The target is a DUF1842 domain-containing protein from Betaproteobacteria.

Target sequence: MAAHTASASFTDAIYAISASLPATYDAAGYGATAMTYTTIGSVESFMAYGSKRNINKFSPIKGAVEKTKGAPDYGDGDLVVADIPADAGQIILAAAELSPNHYSMKITYSDGEVHYLDVIVAGWQMSSGKEGDTMKRTANLGICKKPVIVAAP

Starting minibinder sequence: DPDEIVLKILDAQRKALERQLRQAMRAVDSSDSSSDRSRALGAIRNLRKQLEFMRSAMAAAREYLRRRRS

Co-folded model of the target and the binder:
């Protein structure tokens, strides 16, 4: 499994979205030219994602608490942008909320490592801000498949 | 016009998928082995699913843009 070779910043990453599904859920499928990723402008923060499993607990009458692993969950959370109504990536993201379909995301980190995500968009909310705050939008995302990681060249 | 750009992006993706589907259909006709034929038939199934999703995504984009204008 590829990993970051140096410290990377999420604020320097390029986030892009595609309305297409990959032919295969691996680097070749997600990376195909037909996927046509559109950059999402002005991303301010992105959720944690990756493999996580609930820990199921059983307390026998005698002995230590027993534990087993649950099914994998790849994360639910938020993508926050500064609201730019004319940004093509934000328009596609907002439209994804109106669709039951999965969309594909490509995240390119500053060291060149790429992560591909299968997402659903469950919200497109205006941030309630303090007076004077920049207008923001929050997309509520669910990560539906194991992220595909491609090492930096 | 940014709204038109999004619709053009999605339409170009749809057309590219339709071209790939036609190519996969021709590959079925020319396949020499059951393995090659099976792979090509799988590609057709995947491309048809992708096209259905693309048409739905285009409809969602049009609906979002309609709501935003009103």
């Amino acid at each position: 499994m590829a990993a970051h070779t140096a410290s990377a910043s999420f604020t320097d990453a390029i986030y892009a979205i595609s309305a297409s599904l990959p032919a295969t859920y691996d680097a070749a499928g997600y990376g195909a030219t037909a996927m046509t990723y559109t950059t999402i402008g002005s991303v301010e923060s992105f959720m944690a994602y990756g493999s996580k499993r609930n820990i199921n607990k059983f307390s026998p009458i005698k002995g230590a608490v027993e534990k087993t692993k649950g099914a994998p969950d790849y994360g639910d959370g938020d993508l926050v942008v500064a609201d730019i109504p004319a940004d093509a990536g934000q328009i596609i993201l907002a439209a994804a909320e109106l669709s039951p379909n999965h969309y594909s995301m490509k995240i390119t980190y500053s060291d060149g490592e790429v992560h591909y995500l299968d997402v659903i968009v469950a919200g497109w909310q205006m941030s309630s801000g303090k007076e004077g705050d920049t207008m923001k939008r929050t997309a509520n995302l669910g990560i539906c498949k194991k992220p595909v990681i491609v090492a930096a060249p | 016009d940014p709204d038109e750009i999004v619709l053009k992006i999605l339409d170009a993706q749809r057309k590219a998928l339709e071209r790939q589907l036609r190519q996969a259909m021709r590959a079925v006709d020319s396949s020499d082995s059951s393995s090659d034929r099976s792979r090509a038939l799988g590609a057709i199934r995947n491309l048809r699913k992708q096209l259905e999703f693309m048409r739905s995504a285009m409809a969602a984009a049009r609906e979002y843009l309609r709501r935003r204008r009103s």

All structures and effects on binding described here come from computed models of the complex, not from measurement.

## Round 1: A61→E

In the predictions, the A61→E variant looks like a worse binder than the running best, here the starting design. A61, on the binder's second helix, only grazes the target's A95. Glutamate finds no lasting partner, and the binder settles in a different pose. A long, charged side chain probably fits poorly so near a nonpolar patch, and alanine stays.

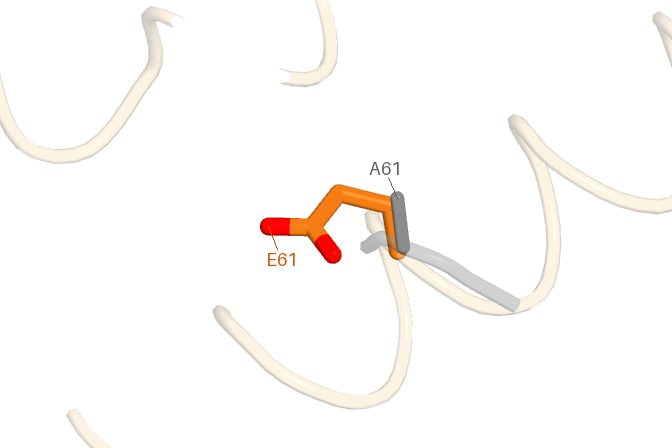
A61→E, with the old binder laid onto the new pose, the old side chain gray and the new one orange; target residues, blue elsewhere, are too distant to be drawn. In every panel, a dashed line is a polar contact in that particular model; the text counts only contacts that most of the models share.

## Round 2: I9→Q

The predicted effect of I9→Q on binding is neutral. I9, on the binder's first helix, brushes the target's T38, and glutamine brushes both T38 and A88. The position appears to lie at the rim of the interface, where either a polar or a nonpolar side chain will serve. The mutation is not kept.

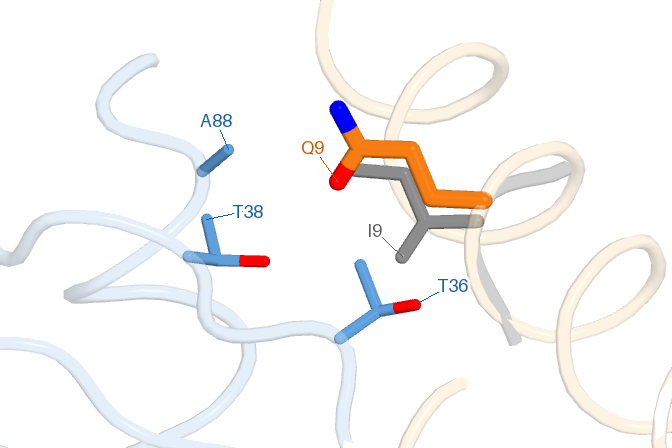
I9→Q beside the target's T36, T38 and A88.

## Round 3: L65→Q

The computed verdict on L65→Q is strongly detrimental. L65, late in the binder's second helix, rests against the target's I91, whereas the glutamine variant cannot be placed reliably on the target. A polar amide is likely a poor substitute in this pairing of two aliphatic side chains, and leucine is retained.

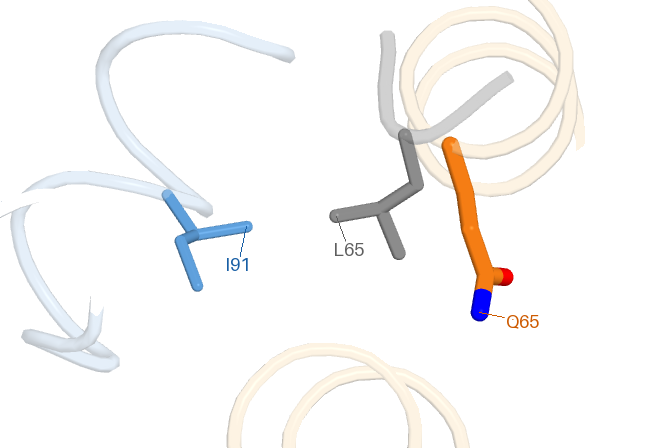
L65→Q and the target's I91, with the variant laid onto the earlier pose.

## Round 4: Q13→Y

When modelled, the Q13→Y variant looks like a far worse binder than the running best. The binder's Q13 hydrogen-bonds to the backbone of M35 and lies against T36, both in a target loop. With tyrosine, no dependable binding mode emerges. The rigid ring may be too bulky for a site that suits a flexible amide, and Q13 remains.

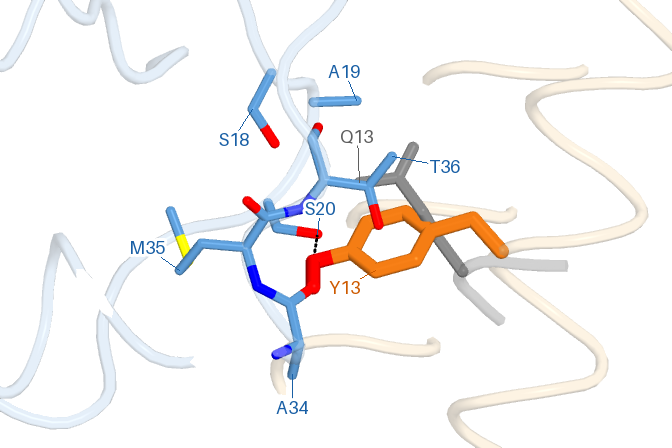
Q13→Y among the target's S18, A19, S20, A34, M35 and T36.

## Round 5: Y64→K

The effect of Y64→K on binding is expected to be neutral. The binder's Y64 covers I91, A94 and A95 on a target helix. Lysine keeps no stable contact, and the binder adopts another pose. The contacts do not explain why losing this packing costs so little, though the new pose may compensate. The running best is unchanged.

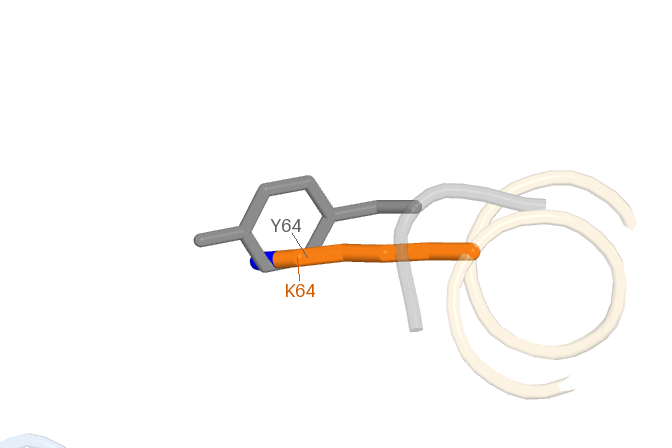
Y64→K, with the old binder laid onto the new pose and no target residue near enough to be drawn.

## Round 6: Q50→E and A57→I

Modelling finds the combination of Q50→E and A57→I strongly detrimental. In the binder's second helix, Q50 lightly touches the target's L21 and A23, while A57 sits against its Y103. The variant has no convincing pose and is dropped. The added charge, the larger β-branched side chain or both could be responsible.

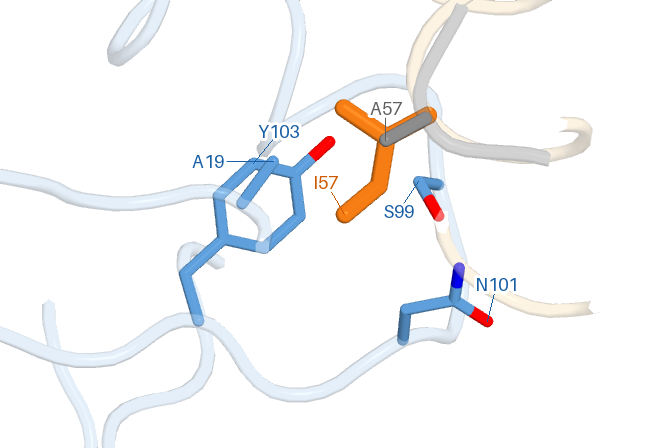
A57→I near the target's A19, S99, N101 and Y103, with the variant laid onto the earlier pose.

## Round 7: F53→L

The F53→L variant is predicted to be a far better binder than the running best. Leucine preserves the packing of the binder's F53 against the target's L21 and N101, although a backbone hydrogen bond to N101 disappears. Elsewhere, the binder's Q50 gains a hydrogen bond to the target's L21 backbone, and its Y64 now packs against and hydrogen-bonds to the target's W124, while its A57 eases away from the target's Y103.

The smaller side chain may let the second helix seat more favorably along its length. F53→L is carried forward.

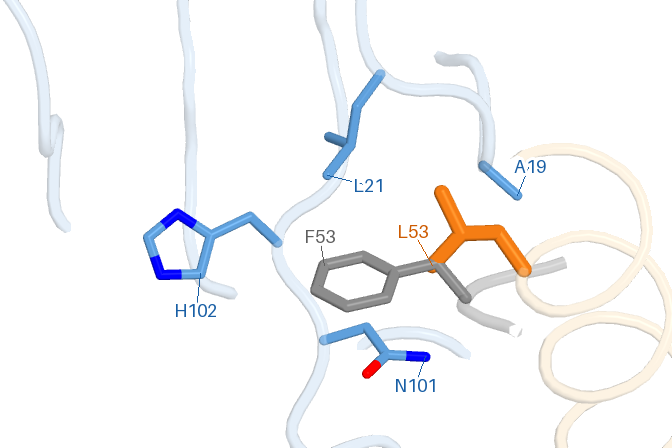
F53→L with the target's A19, L21, N101 and H102.

## Round 8: Q13→D and A57→L

The computed effect of Q13→D with A57→L is strongly negative. In the running best, Q13 leans on the target's T36, and A57 just reaches its A19 and Y103. The variant yields no trustworthy pose and is discarded. Aspartate shortens one side chain and adds charge, while leucine enlarges the other, but this round cannot separate their effects.

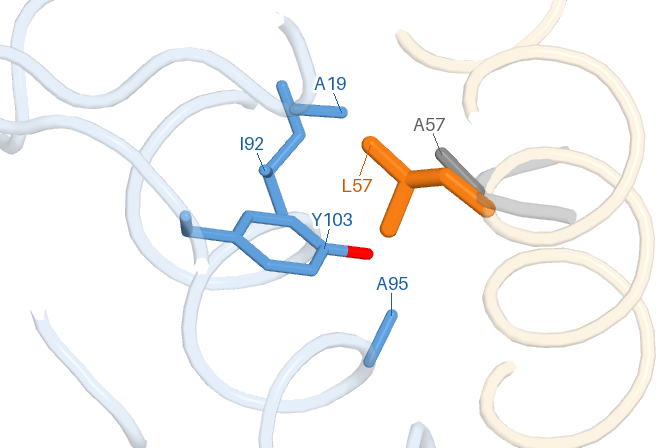
A57→L near the target's A19, I92, A95 and Y103, with the variant laid onto the earlier pose.

## Round 9: A57→L

For A57→L alone, the modelled verdict is strongly detrimental. Where the binder's alanine skims the target's A19 and Y103, leucine packs against both and against I92. The binder's L10 takes over from V6 on the target's I92, and its Q13 gains a hydrogen bond to the target's T38.

These contacts do not account for the decline, although the extra bulk may disturb how the helices sit in this design. Alanine is kept.

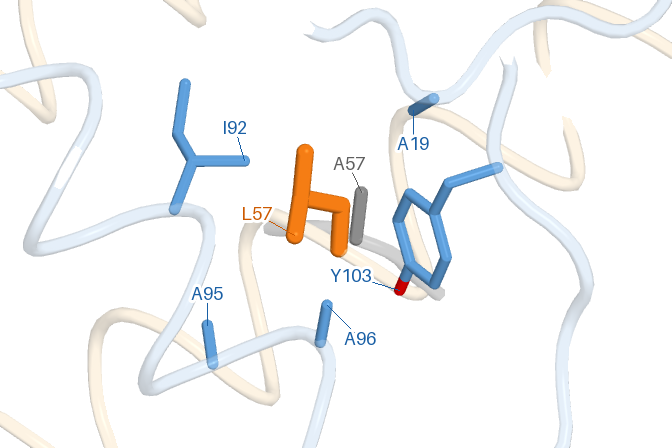
A57→L among the target's A19, I92, A95, A96 and Y103.

## Round 10: A57→Y

In the models, the A57→Y variant looks like a far worse binder than the running best. The light contact of the binder's A57 with the target's A19 and Y103 gives way to a complex with no reliable arrangement. An aromatic ring is plausibly more than this space can hold, and the mutation is rejected.

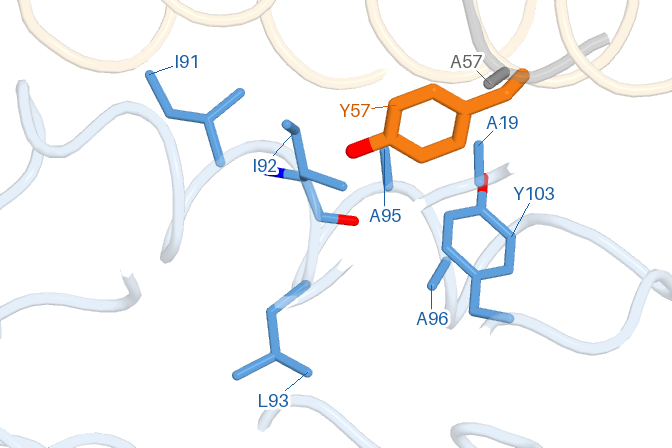
A57→Y with target residues including A19, I92, A95 and Y103, the variant laid onto the earlier pose.

## Round 11: L53→M

The predicted effect of L53→M on binding is negative. Methionine still packs against the target's L21 and N101 and restores the backbone hydrogen bond to N101. The binder's Q13 also gains bonds to the target's S18, S20 and M35 backbone. However, the binder's Q50, S56 and Y64 lose their hydrogen bonds to the target's L21 backbone, N101 and W124, respectively. The losses along the second helix seem to outweigh the gains, and leucine stays.

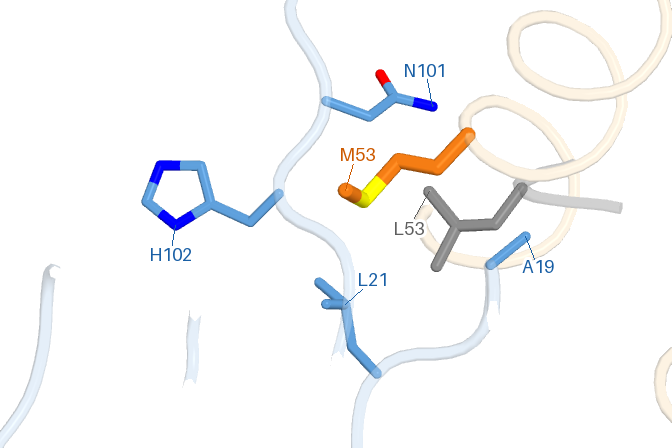
L53→M with the target's A19, L21, N101 and H102.

## Round 12: R67→A

Computation marks R67→A as strongly detrimental. R67, near the binder's C-terminus, makes only glancing contact with the target's L98, and alanine makes none that persists. So small a loss does not explain so large an effect; arginine's charge may matter at longer range or within the binder itself. R67 is retained.

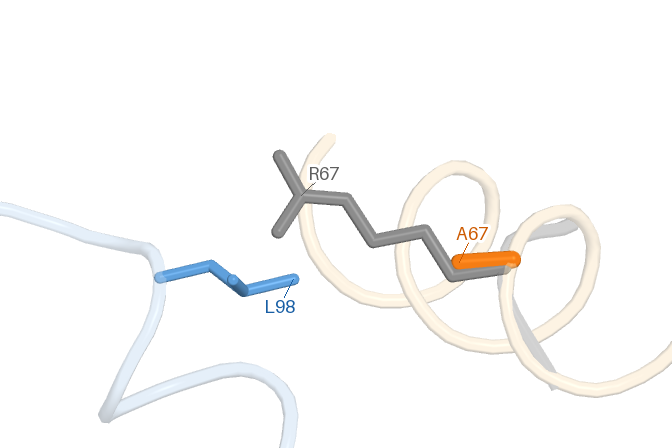
R67→A beside the target's L98.

## Round 13: V28→L and Q50→N

The variant with V28→L and Q50→N is expected to be a better binder than the running best. Binder position 28 has no lasting target contact with either side chain. At position 50, asparagine keeps the hydrogen bond to the target's L21 backbone and exchanges a hydrogen bond to S20 for packing against it. On the binder's first helix, L10 and Q20 gain packing against the target's I92 and A34, respectively, and Q13 bonds to the target's T38.

The shorter amide may draw the binder closer to the target, but neither mutation is tested alone, so neither can take the credit. Both are carried forward.

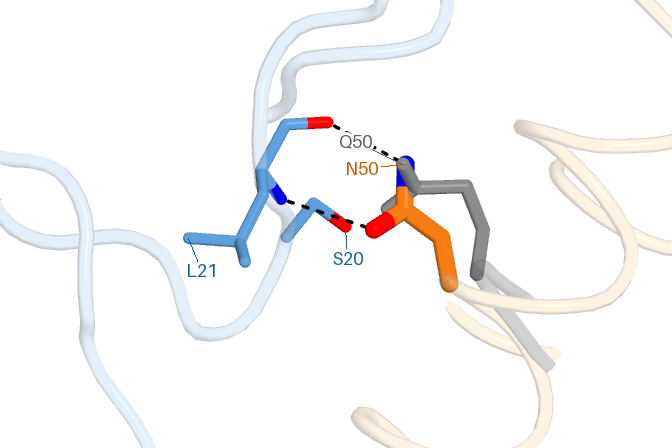
Q50→N beside the target's S20 and L21.

## Round 14: K15→Q and Q23→R

The modelled effect of K15→Q with Q23→R is neutral. Both positions lie on the binder's first helix, and neither engages the target steadily before or after. Exchanging polar residues away from the interface, with no change in net charge, presumably leaves the binding surface intact. The pair is not adopted.

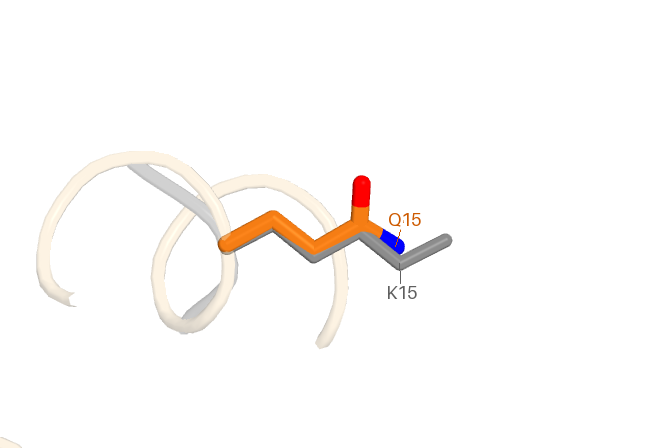
K15→Q, with no target residue near enough to be drawn.

## Round 15: A12→G and A57→L

The predicted verdict on A12→G with A57→L is inconsequential. Binder position 12 holds no steady contact in either form. At position 57, alanine's faint contacts with the target's A19, A95 and Y103 become full packing that extends to I92. This contrasts with the cost of leucine in round 9, and either the glycine or the mutations kept since then could be making room for it. The running best stands.

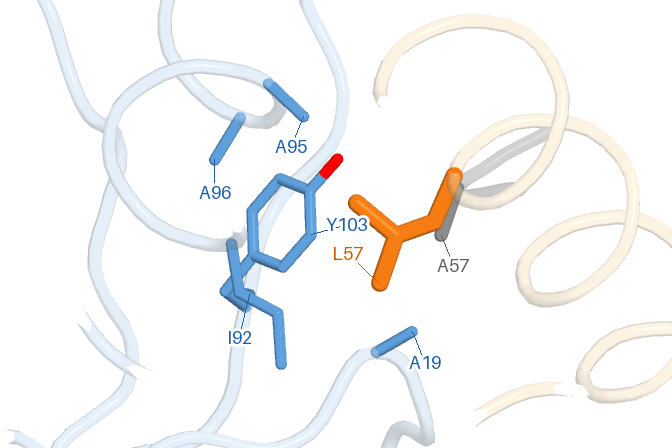
A57→L surrounded by the target's A19, I92, A95, A96 and Y103.

## Round 16: E63→F and Y64→E

As computed, the variant with E63→F and Y64→E looks like a far worse binder than the running best. The binder's E63 lies against the target's L98, while its Y64 packs against the target's I91, A94 and W124 and hydrogen-bonds to that tryptophan. The variant cannot be positioned with confidence and is set aside. A carboxylate on this largely nonpolar patch is a plausible cause, but the phenylalanine may contribute, and lysine at position 64 is tolerated in round 5, albeit in another pose.

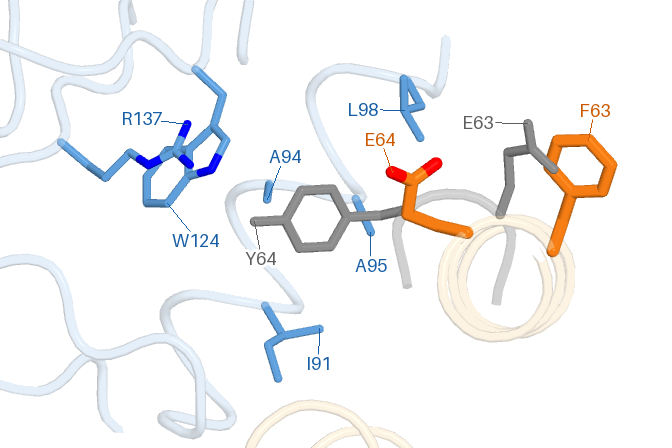
E63→F and Y64→E near the target's I91, A94, A95, L98, W124 and R137, with the variant laid onto the earlier pose.

## Round 17: A57→L

The effect of A57→L alone on binding is now predicted to be neutral. Leucine again replaces alanine's light contacts with packing against the target's A19, I92, A95 and Y103, while the binder's E63 loses its hold on the target's L98. The tolerance therefore does not need G12. Since only V28→L and Q50→N distinguish this variant from that of round 9, the pair apparently lets the complex accommodate leucine, though without benefit. Alanine remains.

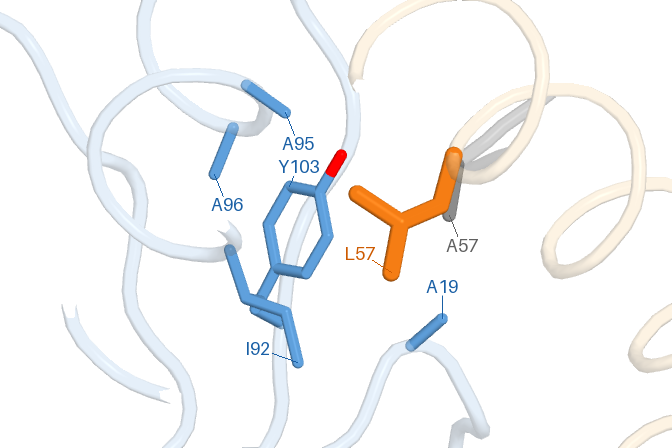
A57→L with the target's A19, I92, A95, A96 and Y103.

## The final design and what the target favors

The best design overall is that of round 13. It carries V28→L, Q50→N and F53→L and is predicted to bind far better than the start, with a confidently modelled interface.

Final sequence: DPDEIVLKILDAQRKALERQLRQAMRALDSSDSSSDRSRALGAIRNLRKNLELMRSAMAAAREYLRRRRS

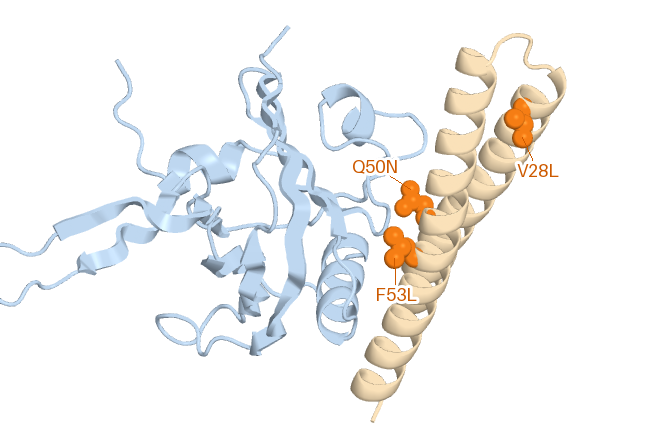
The whole final complex, with the target pale blue, the binder pale orange and the side chains that differ from the start as orange spheres.

The predictions favor a binder that covers the target's helical surface from A88 to L98 with mostly nonpolar side chains. The binder's V6, L10, A60 and L65 supply this packing, and a polar replacement at 65 is very costly. Its Y64 adds ring packing and a hydrogen bond to the target's W124, although the starting design tolerates lysine there. Against the target's L21 and N101, binder position 53 does better with leucine than with methionine or phenylalanine.

Along the target's loops, the models favor modestly sized, neutral hydrogen-bonding groups. The binder's N46 and N50 reach the target's L21 backbone, its Q13 bonds to the target's T38, and its S56 to the target's N101. Near the binder's end, R68 engages the target's P85, and R67 is worth keeping despite its slight contact.

The predictions argue against tyrosine at binder positions 13 and 57 and glutamate at 61. Alanine is the safest choice at 57, where leucine adds contacts yet is neutral at best and, in another sequence context, strongly harmful.